Scientist: The starting design is an antibody Fv against a PilZ domain-containing protein from Sphingomonadales.

Target: MERRQNDRVTAHYDAEVRYRSGQKLKLPVLDISLGGCMVDARSWAIRPGEDLFIKLPGLASRPAKVVWIEDRKAGIAFEELLYEPTLEHLSRLAA

Starting design: VH: EVTLKESGPALVKPTQTLTLTCTFSGFSLLYSLERIGWIRQPPGKALEWLANINNNDKKFYNPSLKNRLTISKDTSKNQVVLTMTNMDPVDTATYYCARLVLSFYLVWGQGTMVTVSS VL: DIQMTQSPSSLSASVGDRVTITCLASEDIYYMLAWYQQKPGKAPKLLIYAASNLLSGVPSRFSGSGSGTDYTLTISSLQPEDFATYYCQQFSLRSSTFGGGTKVEIK

Modelled complex:
Amino acid sequence: MERRQNDRVTAHYDAEVRYRSGQKLKLPVLDISLGGCMVDARSWAIRPGEDLFIKLPGLASRPAKVVWIEDRKAGIAFEELLYEPTLEHLSRLAA
Amino acid sequence: EVTLKESGPALVKPTQTLTLTCTFSGFSLLYSLERIGWIRQPPGKALEWLANINNNDKKFYNPSLKNRLTISKDTSKNQVVLTMTNMDPVDTATYYCARLVLSFYLVWGQGTMVTVSS
Amino acid sequence: DIQMTQSPSSLSASVGDRVTITCLASEDIYYMLAWYQQKPGKAPKLLIYAASNLLSGVPSRFSGSGSGTDYTLTISSLQPEDFATYYCQQFSLRSSTFGGGTKVEIK
């Protein structure tokens, strides 16, 4: 509960997601891991199981899948894991 | 290289409290979507999840064991500690710690066998 | 609590056989399912995450599929090193649940 109120304060960058329809939107990144990220899912059009491409700052667009949506947040699993140095770089952008 | 190693007693008497430590290296617990989890496996039986913890001290416990489990971390030492109270012979198992990334256990420790007997 | 029913509990197969293992969830788990391989005396090893994403280094004969409550691990041509026990696992906010396991034995 308390972490959702602070998400805007700690969200320093957006992910650009692209649906297979070609439509793009920017979603604040709330957290990240080797295997995926959590984004603020203001758009309720995002559904679990939907394949998409995600572009994180400084990285090429990569295939991903929405694996859950809960309480205006979405978990997005990357088709391939990030490397540890890449994850470290992205975490410094949030700081 | 990412590694996790379980340490603790190999033998515990019934009613005693088990304390297990997971020491990990090659990564730090910095991201709220990443956790260290504990899983056990009685000999010849299925895997059973016990607990996990993230960098912000958010903890989840197996509901059937919640009253017996406490998980904590010491990030300065890259350690996660599990305690399980009132041990019984049915708790004899191999205990694993593992790195949970998003929703799956990417890297596992080798496990430590804990026998509970008089 | 989400219950995972894994079947079969064991099977016998020959090298080269196609093997199919299923997991049924008691409710929709939205692709939040992983598959693990475990050999005797060893820790489990991740094969597949998010239902169908093959971990780098896992042979392509392994594949995962499914949606909703029904998920499947397939080994297209069983190899000698594939005789092991396989587990599915789902993660939820309340708990993590493993299936009961499937032991794949040599025929």

How does it sit?

Colleague: The structures and changes in binding here are all computed, not measured. Numbering runs sequentially along each chain, without an antibody scheme.

Heavy CDR-H1 lies along the target strand from D31 to S33, with heavy Y31 reaching a helix at target L87 and S91. In CDR-H3, heavy R99 pairs with target E84. Light CDR-L1 meets target P48, V67 and W68, while light CDR-L2 covers the stretch from target F78 to L81.

Scientist: The first round swaps light Y30, which rests against target P48. What does Y30S do?

Colleague: It ranks about level with the start, which remains the template, our running best. Serine still touches that proline, so the aromatic ring appears dispensable.

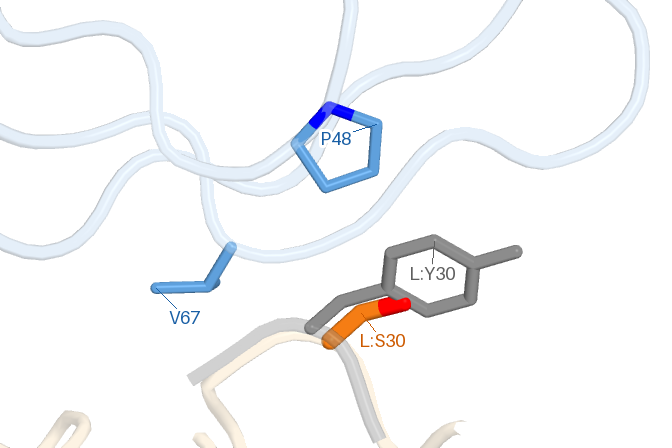
Light Y30S near target P48 and V67, with the old side chain gray, the new one orange and target residues blue. The close-ups each come from a single predicted structure, whose polar contacts are dashed; the text follows the consensus of the predictions, so the two can differ.

Scientist: Heavy L33 hydrogen-bonds through its backbone to target D31 and nestles against I32, C37 and M38. What about L33D?

Colleague: Predicted binding is far weaker, and no reliable pose emerges. The likely cost is burying a charge against a largely nonpolar patch.

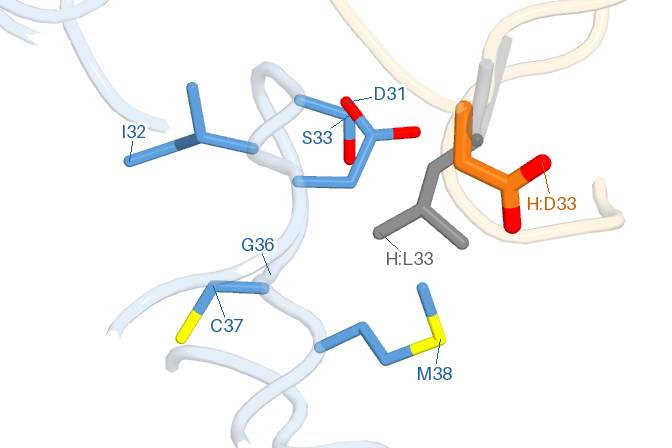
Heavy L33D with target D31, I32, C37 and M38.

Scientist: Heavy R99 touches target L34 besides forming its salt bridge with E84. How does R99L fare?

Colleague: It ranks far lower and cannot be placed with confidence. Leucine can offer nonpolar contact but cannot pair with glutamate, which suggests the salt bridge matters.

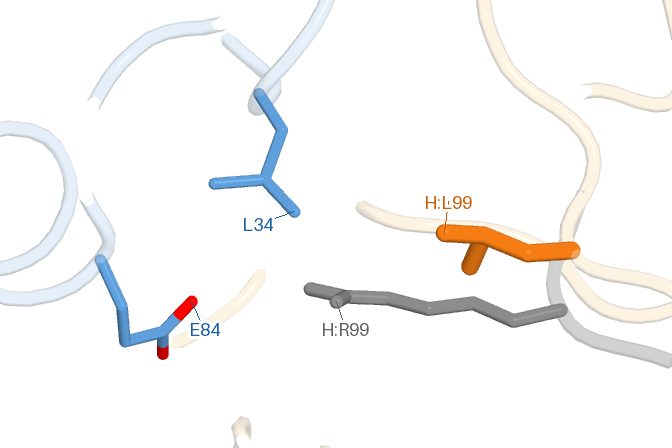
Heavy R99L beside target L34 and E84.

Scientist: Take heavy N56D/L106R. N56, in CDR-H2, has no consistent target contact, and L106, in CDR-H3, leans on target L81.

Colleague: That variant is much less likely to bind, by the model, and its pose is uncertain. Arginine may suit the target leucine poorly, but neither swap can be singled out.

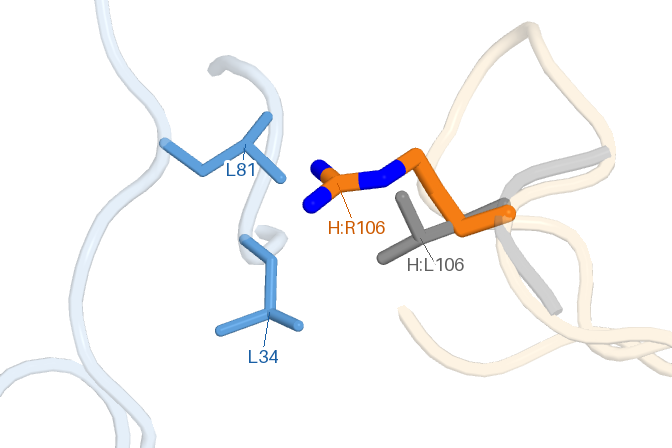
Heavy L106R near target L34 and L81, with the variant overlaid on the template's pose.

Scientist: Back at light Y30, against target P48, what happens with Y30E?

Colleague: Predicted affinity is essentially unchanged, so the template stays. Glutamate keeps the contact, and light Y31 now touches target P48 too. Position 30 seems tolerant of quite different side chains.

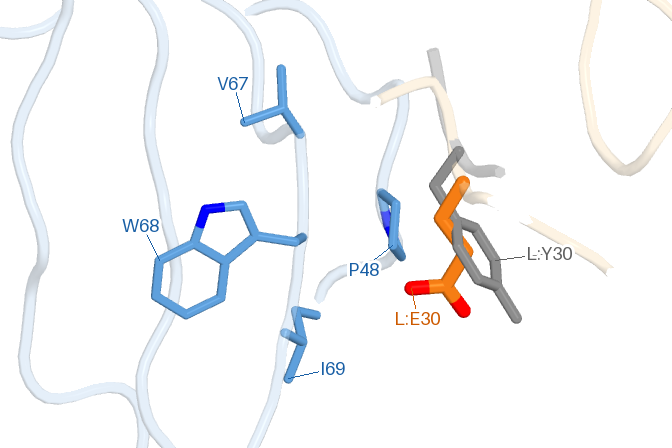
Light Y30E with target P48, V67, W68 and I69.

Scientist: And light Y30S/M32R? The tyrosine touches target P48, and the methionine lies on target V67 and W68.

Colleague: The pair outperforms the start in silico and becomes the template. Both positions keep their contacts, and arginine adds a hydrogen bond to the backbone of target V67. Light Y49 gains one to the backbone of target L81, while heavy R99 and F104 lose touch with target L34 and L81, respectively. Since Y30S alone is neutral, arginine probably supplies the gain, with a long stem for packing and a polar tip for bonding.

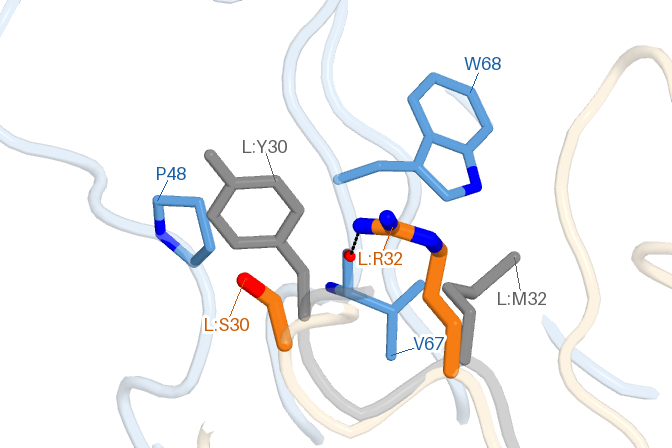
Light Y30S/M32R beside target P48, V67 and W68.

Scientist: In this template, heavy Y31 contacts target V9, I32, L87 and S91. What does Y31F bring?

Colleague: Stronger predicted binding, and the swap is carried forward. Phenylalanine keeps those contacts except V9. This mostly nonpolar site may prefer a ring with no hydroxyl to bury.

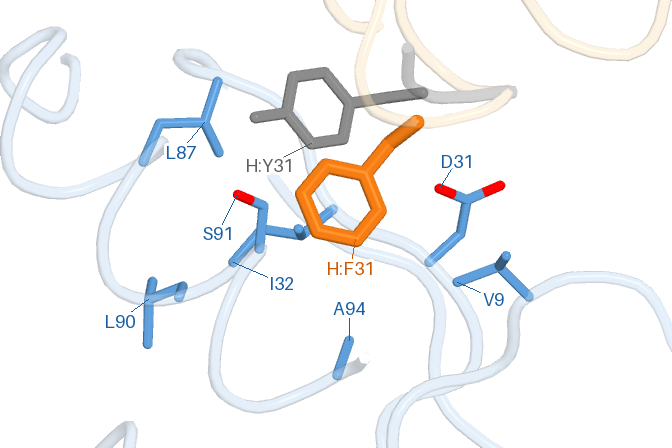
Heavy Y31F among target V9, I32, L87, L90 and S91.

Scientist: Heavy E34 sits against target S33. How about E34H?

Colleague: It underperforms badly in silico, with no dependable pose. A rigid, mostly neutral ring may be a poor substitute for a flexible acid here.

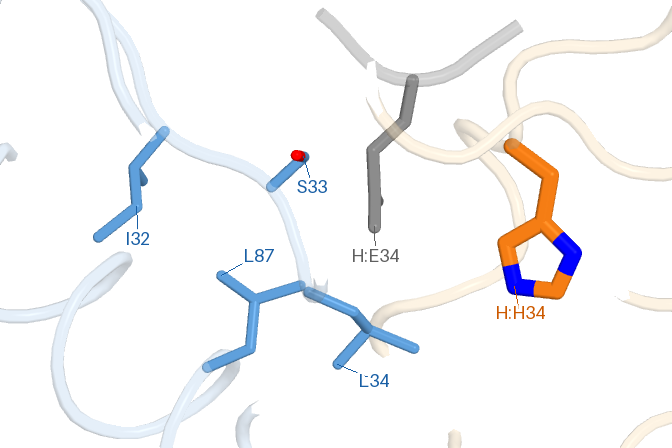
Heavy E34H overlaid on the template's pose, near target I32, S33, L34 and L87.

Scientist: Light R32 lies on target V67 and W68 and bonds to the V67 backbone. What comes of R32F?

Colleague: Predicted affinity is much lower. The ring touches both residues but cannot make the hydrogen bond. Contacts elsewhere come and go, with light Y49 losing its bond to target L81. Alongside the methionine result, this suggests the position benefits from a hydrogen-bond donor.

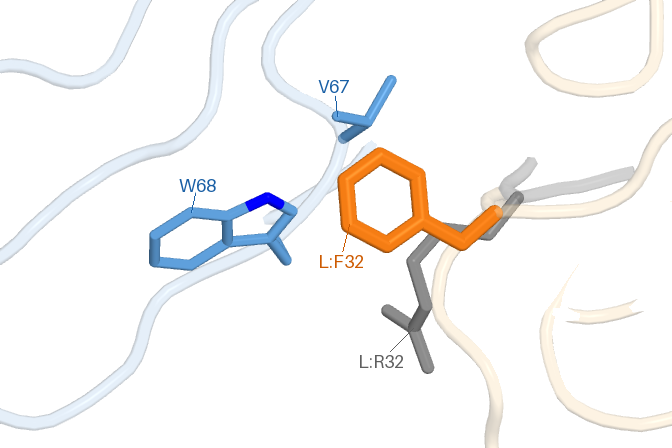
Light R32F against target V67 and W68.

Scientist: This round combines heavy L102I with light Y31H. Heavy L102 bonds through its backbone to target S33 and touches G35, G36, W68 and A77. Light Y31 meets target G49 and K65.

Colleague: The combination ranks far below the template. Histidine retains the tyrosine's contacts, whereas isoleucine keeps only target G35 and G36. Branching close to the backbone may fit poorly there, though the effects of the two swaps cannot be separated.

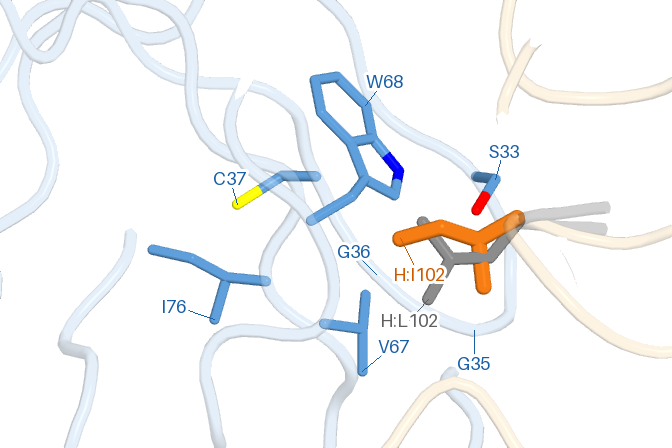
Heavy L102I with target S33, G35, G36 and W68.

Scientist: What if that same leucine, with the same contacts, becomes phenylalanine, as heavy L102F alone?

Colleague: The design is more likely to bind, by the model, and takes over as the template. It preserves the leucine's contacts and adds target C37, V67, G75 and I76, while heavy F104 picks up target G35 and L81. The target's glycines probably leave a hollow that the larger ring fills better.

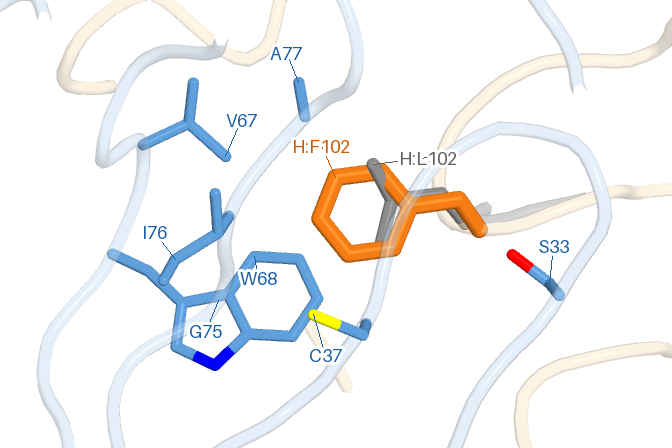
Heavy L102F among target S33, C37, V67, W68, G75, I76 and A77.

Scientist: Heavy E34 now touches target S33 and hydrogen-bonds to the backbone of target L34. What does E34D do?

Colleague: The ranking hardly moves, and glutamate stays. Aspartate loses the bond and only grazes target S33 and L87, while heavy L33 gains contact with target S33. That particular bond therefore seems unnecessary when the acid is kept.

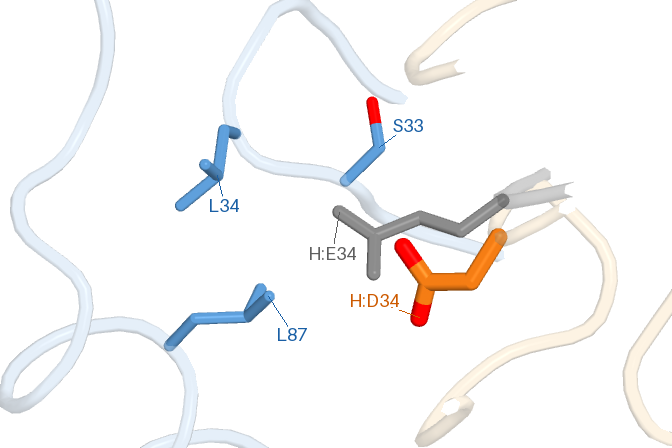
Heavy E34D near target S33, L34 and L87.

Scientist: And heavy E34S, replacing that glutamate beside target S33 and L34?

Colleague: Predicted binding is weaker. Serine finds no lasting contact, and the binder shifts. Heavy R35 pairs with target D31, heavy S32 loses its backbone bond to that residue, and heavy F31 leaves target I32 and L87. Taken together, the swaps at heavy 34 suggest that an acid helps hold this loop in position.

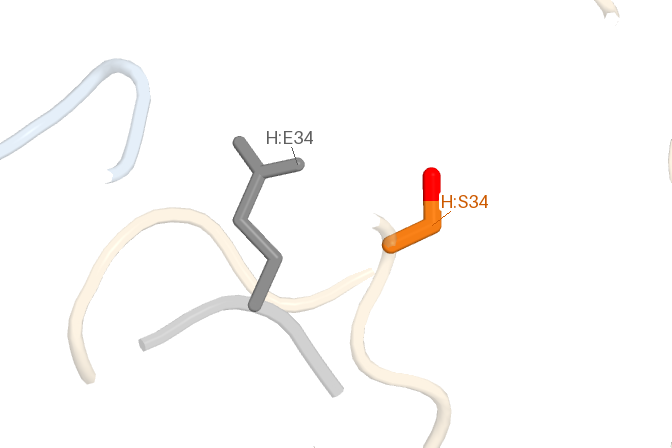
Heavy E34S, with the template binder overlaid on the variant's pose.

Scientist: Heavy R99 still has its salt bridge with target E84. How does R99N compare?

Colleague: It ranks much lower. Asparagine makes no stable contact and the pose moves, again costing those heavy F31 and S32 contacts. Heavy S28 now bonds to target E84, and heavy R35 to target D31 and I32, apparently without compensating. With both leucine and asparagine falling short, arginine's charge and reach look important.

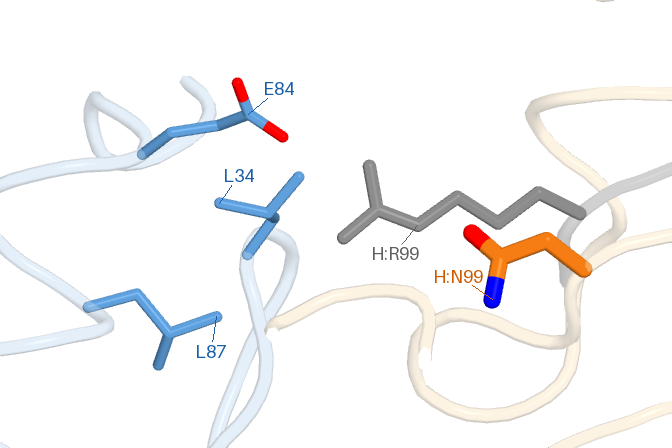
Heavy R99N with target L34, E84 and L87.

Scientist: Heavy F27, in CDR-H1, just brushes target E84. What about F27R?

Colleague: Predicted affinity is about the same, and the template stands. Arginine does form a salt bridge with target E84. Perhaps it adds little because heavy R99 already pairs with that acid.

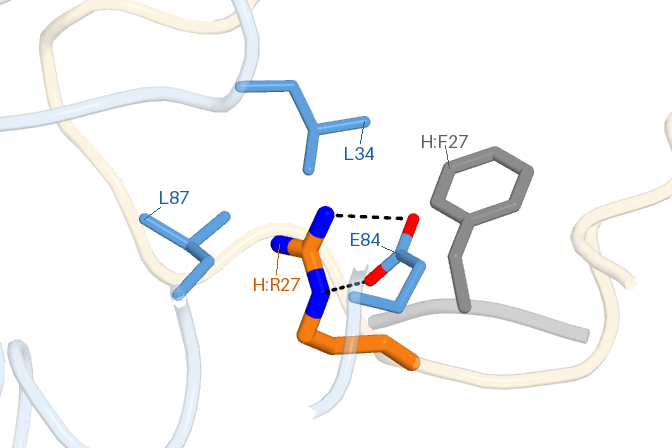
Heavy F27R near target L34, E84 and L87.

Scientist: Light N53 hydrogen-bonds to the backbone of target F78 and rests on target E79. How does N53I fare?

Colleague: It ranks higher and joins the template. Isoleucine keeps the E79 contact and gives up the bond. Light R32 gains a salt bridge with target E70, and light Y31 reaches target P48. Meanwhile heavy F102 loses target W68, and heavy F104 loses target G35 and L81. These mixed changes do not clearly explain the gain.

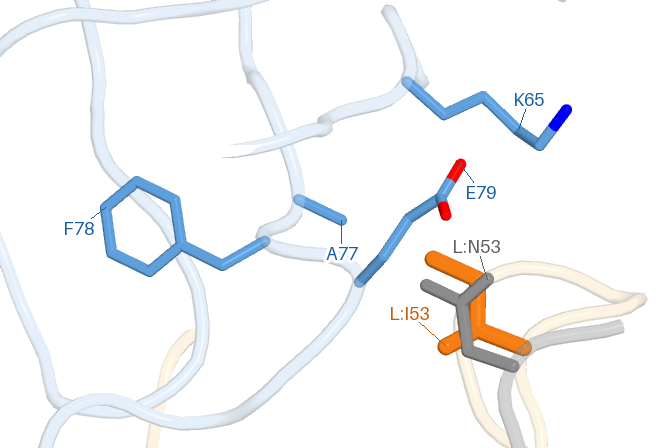
Light N53I beside target K65, A77, F78 and E79.

Scientist: Heavy S32 bonds to target D31 through both backbone and side chain. What does S32K change?

Colleague: It performs about equally in silico, so serine stays. Lysine retains the backbone bond, lies against target D31 and forms a salt bridge with target D7, with some packing rearranged elsewhere. The new charge pair may simply offset the lost side-chain bond.

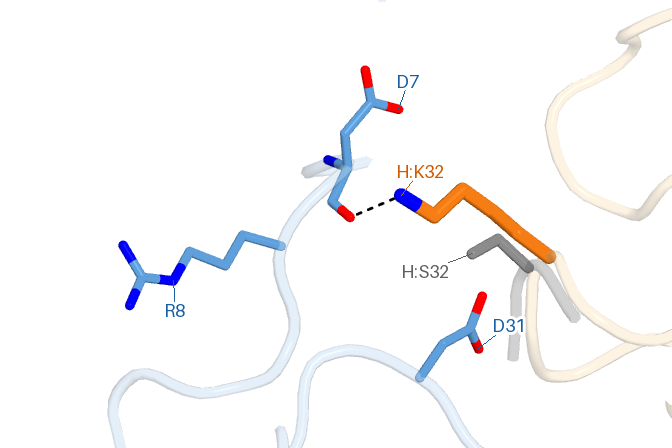
Heavy S32K with target D7, R8 and D31.

Scientist: Which design comes out best overall?

Colleague: The one carrying heavy Y31F/L102F and light Y30S/M32R/N53I. Its predicted binding is far stronger than the start's, and its interface is modelled with confidence.

Final design: VH: EVTLKESGPALVKPTQTLTLTCTFSGFSLLFSLERIGWIRQPPGKALEWLANINNNDKKFYNPSLKNRLTISKDTSKNQVVLTMTNMDPVDTATYYCARLVFSFYLVWGQGTMVTVSS VL: DIQMTQSPSSLSASVGDRVTITCLASEDISYRLAWYQQKPGKAPKLLIYAASILLSGVPSRFSGSGSGTDYTLTISSLQPEDFATYYCQQFSLRSSTFGGGTKVEIK

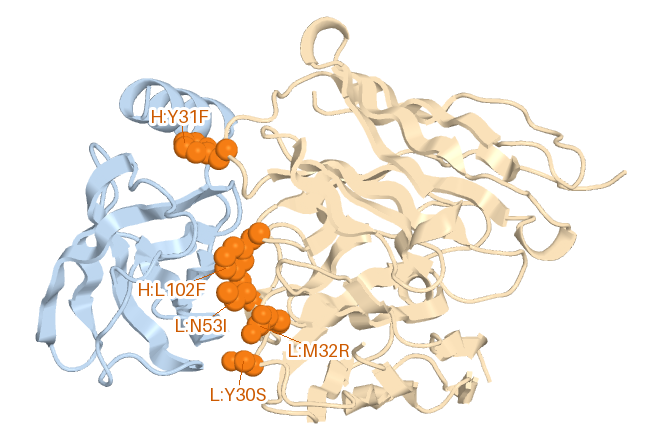
The whole final complex, with the target pale blue, the binder pale orange and side chains that differ from the start as orange spheres.

Scientist: So what does this target want from a binder?

Colleague: The predictions favor phenylalanine at heavy 102, over target G35, G36 and the neighboring strands, and at heavy 31, between target I32 and the helix. They favor leucine at heavy 33, with the CDR-H1 backbone bonded to target D31, an acid at heavy 34, and arginine at heavy 99 to pair with target E84. On the light chain, they prefer arginine at 32, near target V67, W68 and E70, and isoleucine at 53, while position 30 is permissive.

They disfavor an acid at heavy 33, losing the charge at heavy 34 or 99, and phenylalanine at light 32. Heavy N56D/L106R, and heavy L102I with light Y31H, are disfavored as pairs. Extra salt bridges from heavy 27 or 32 bring no clear predicted benefit, so a new contact alone does not make a better design.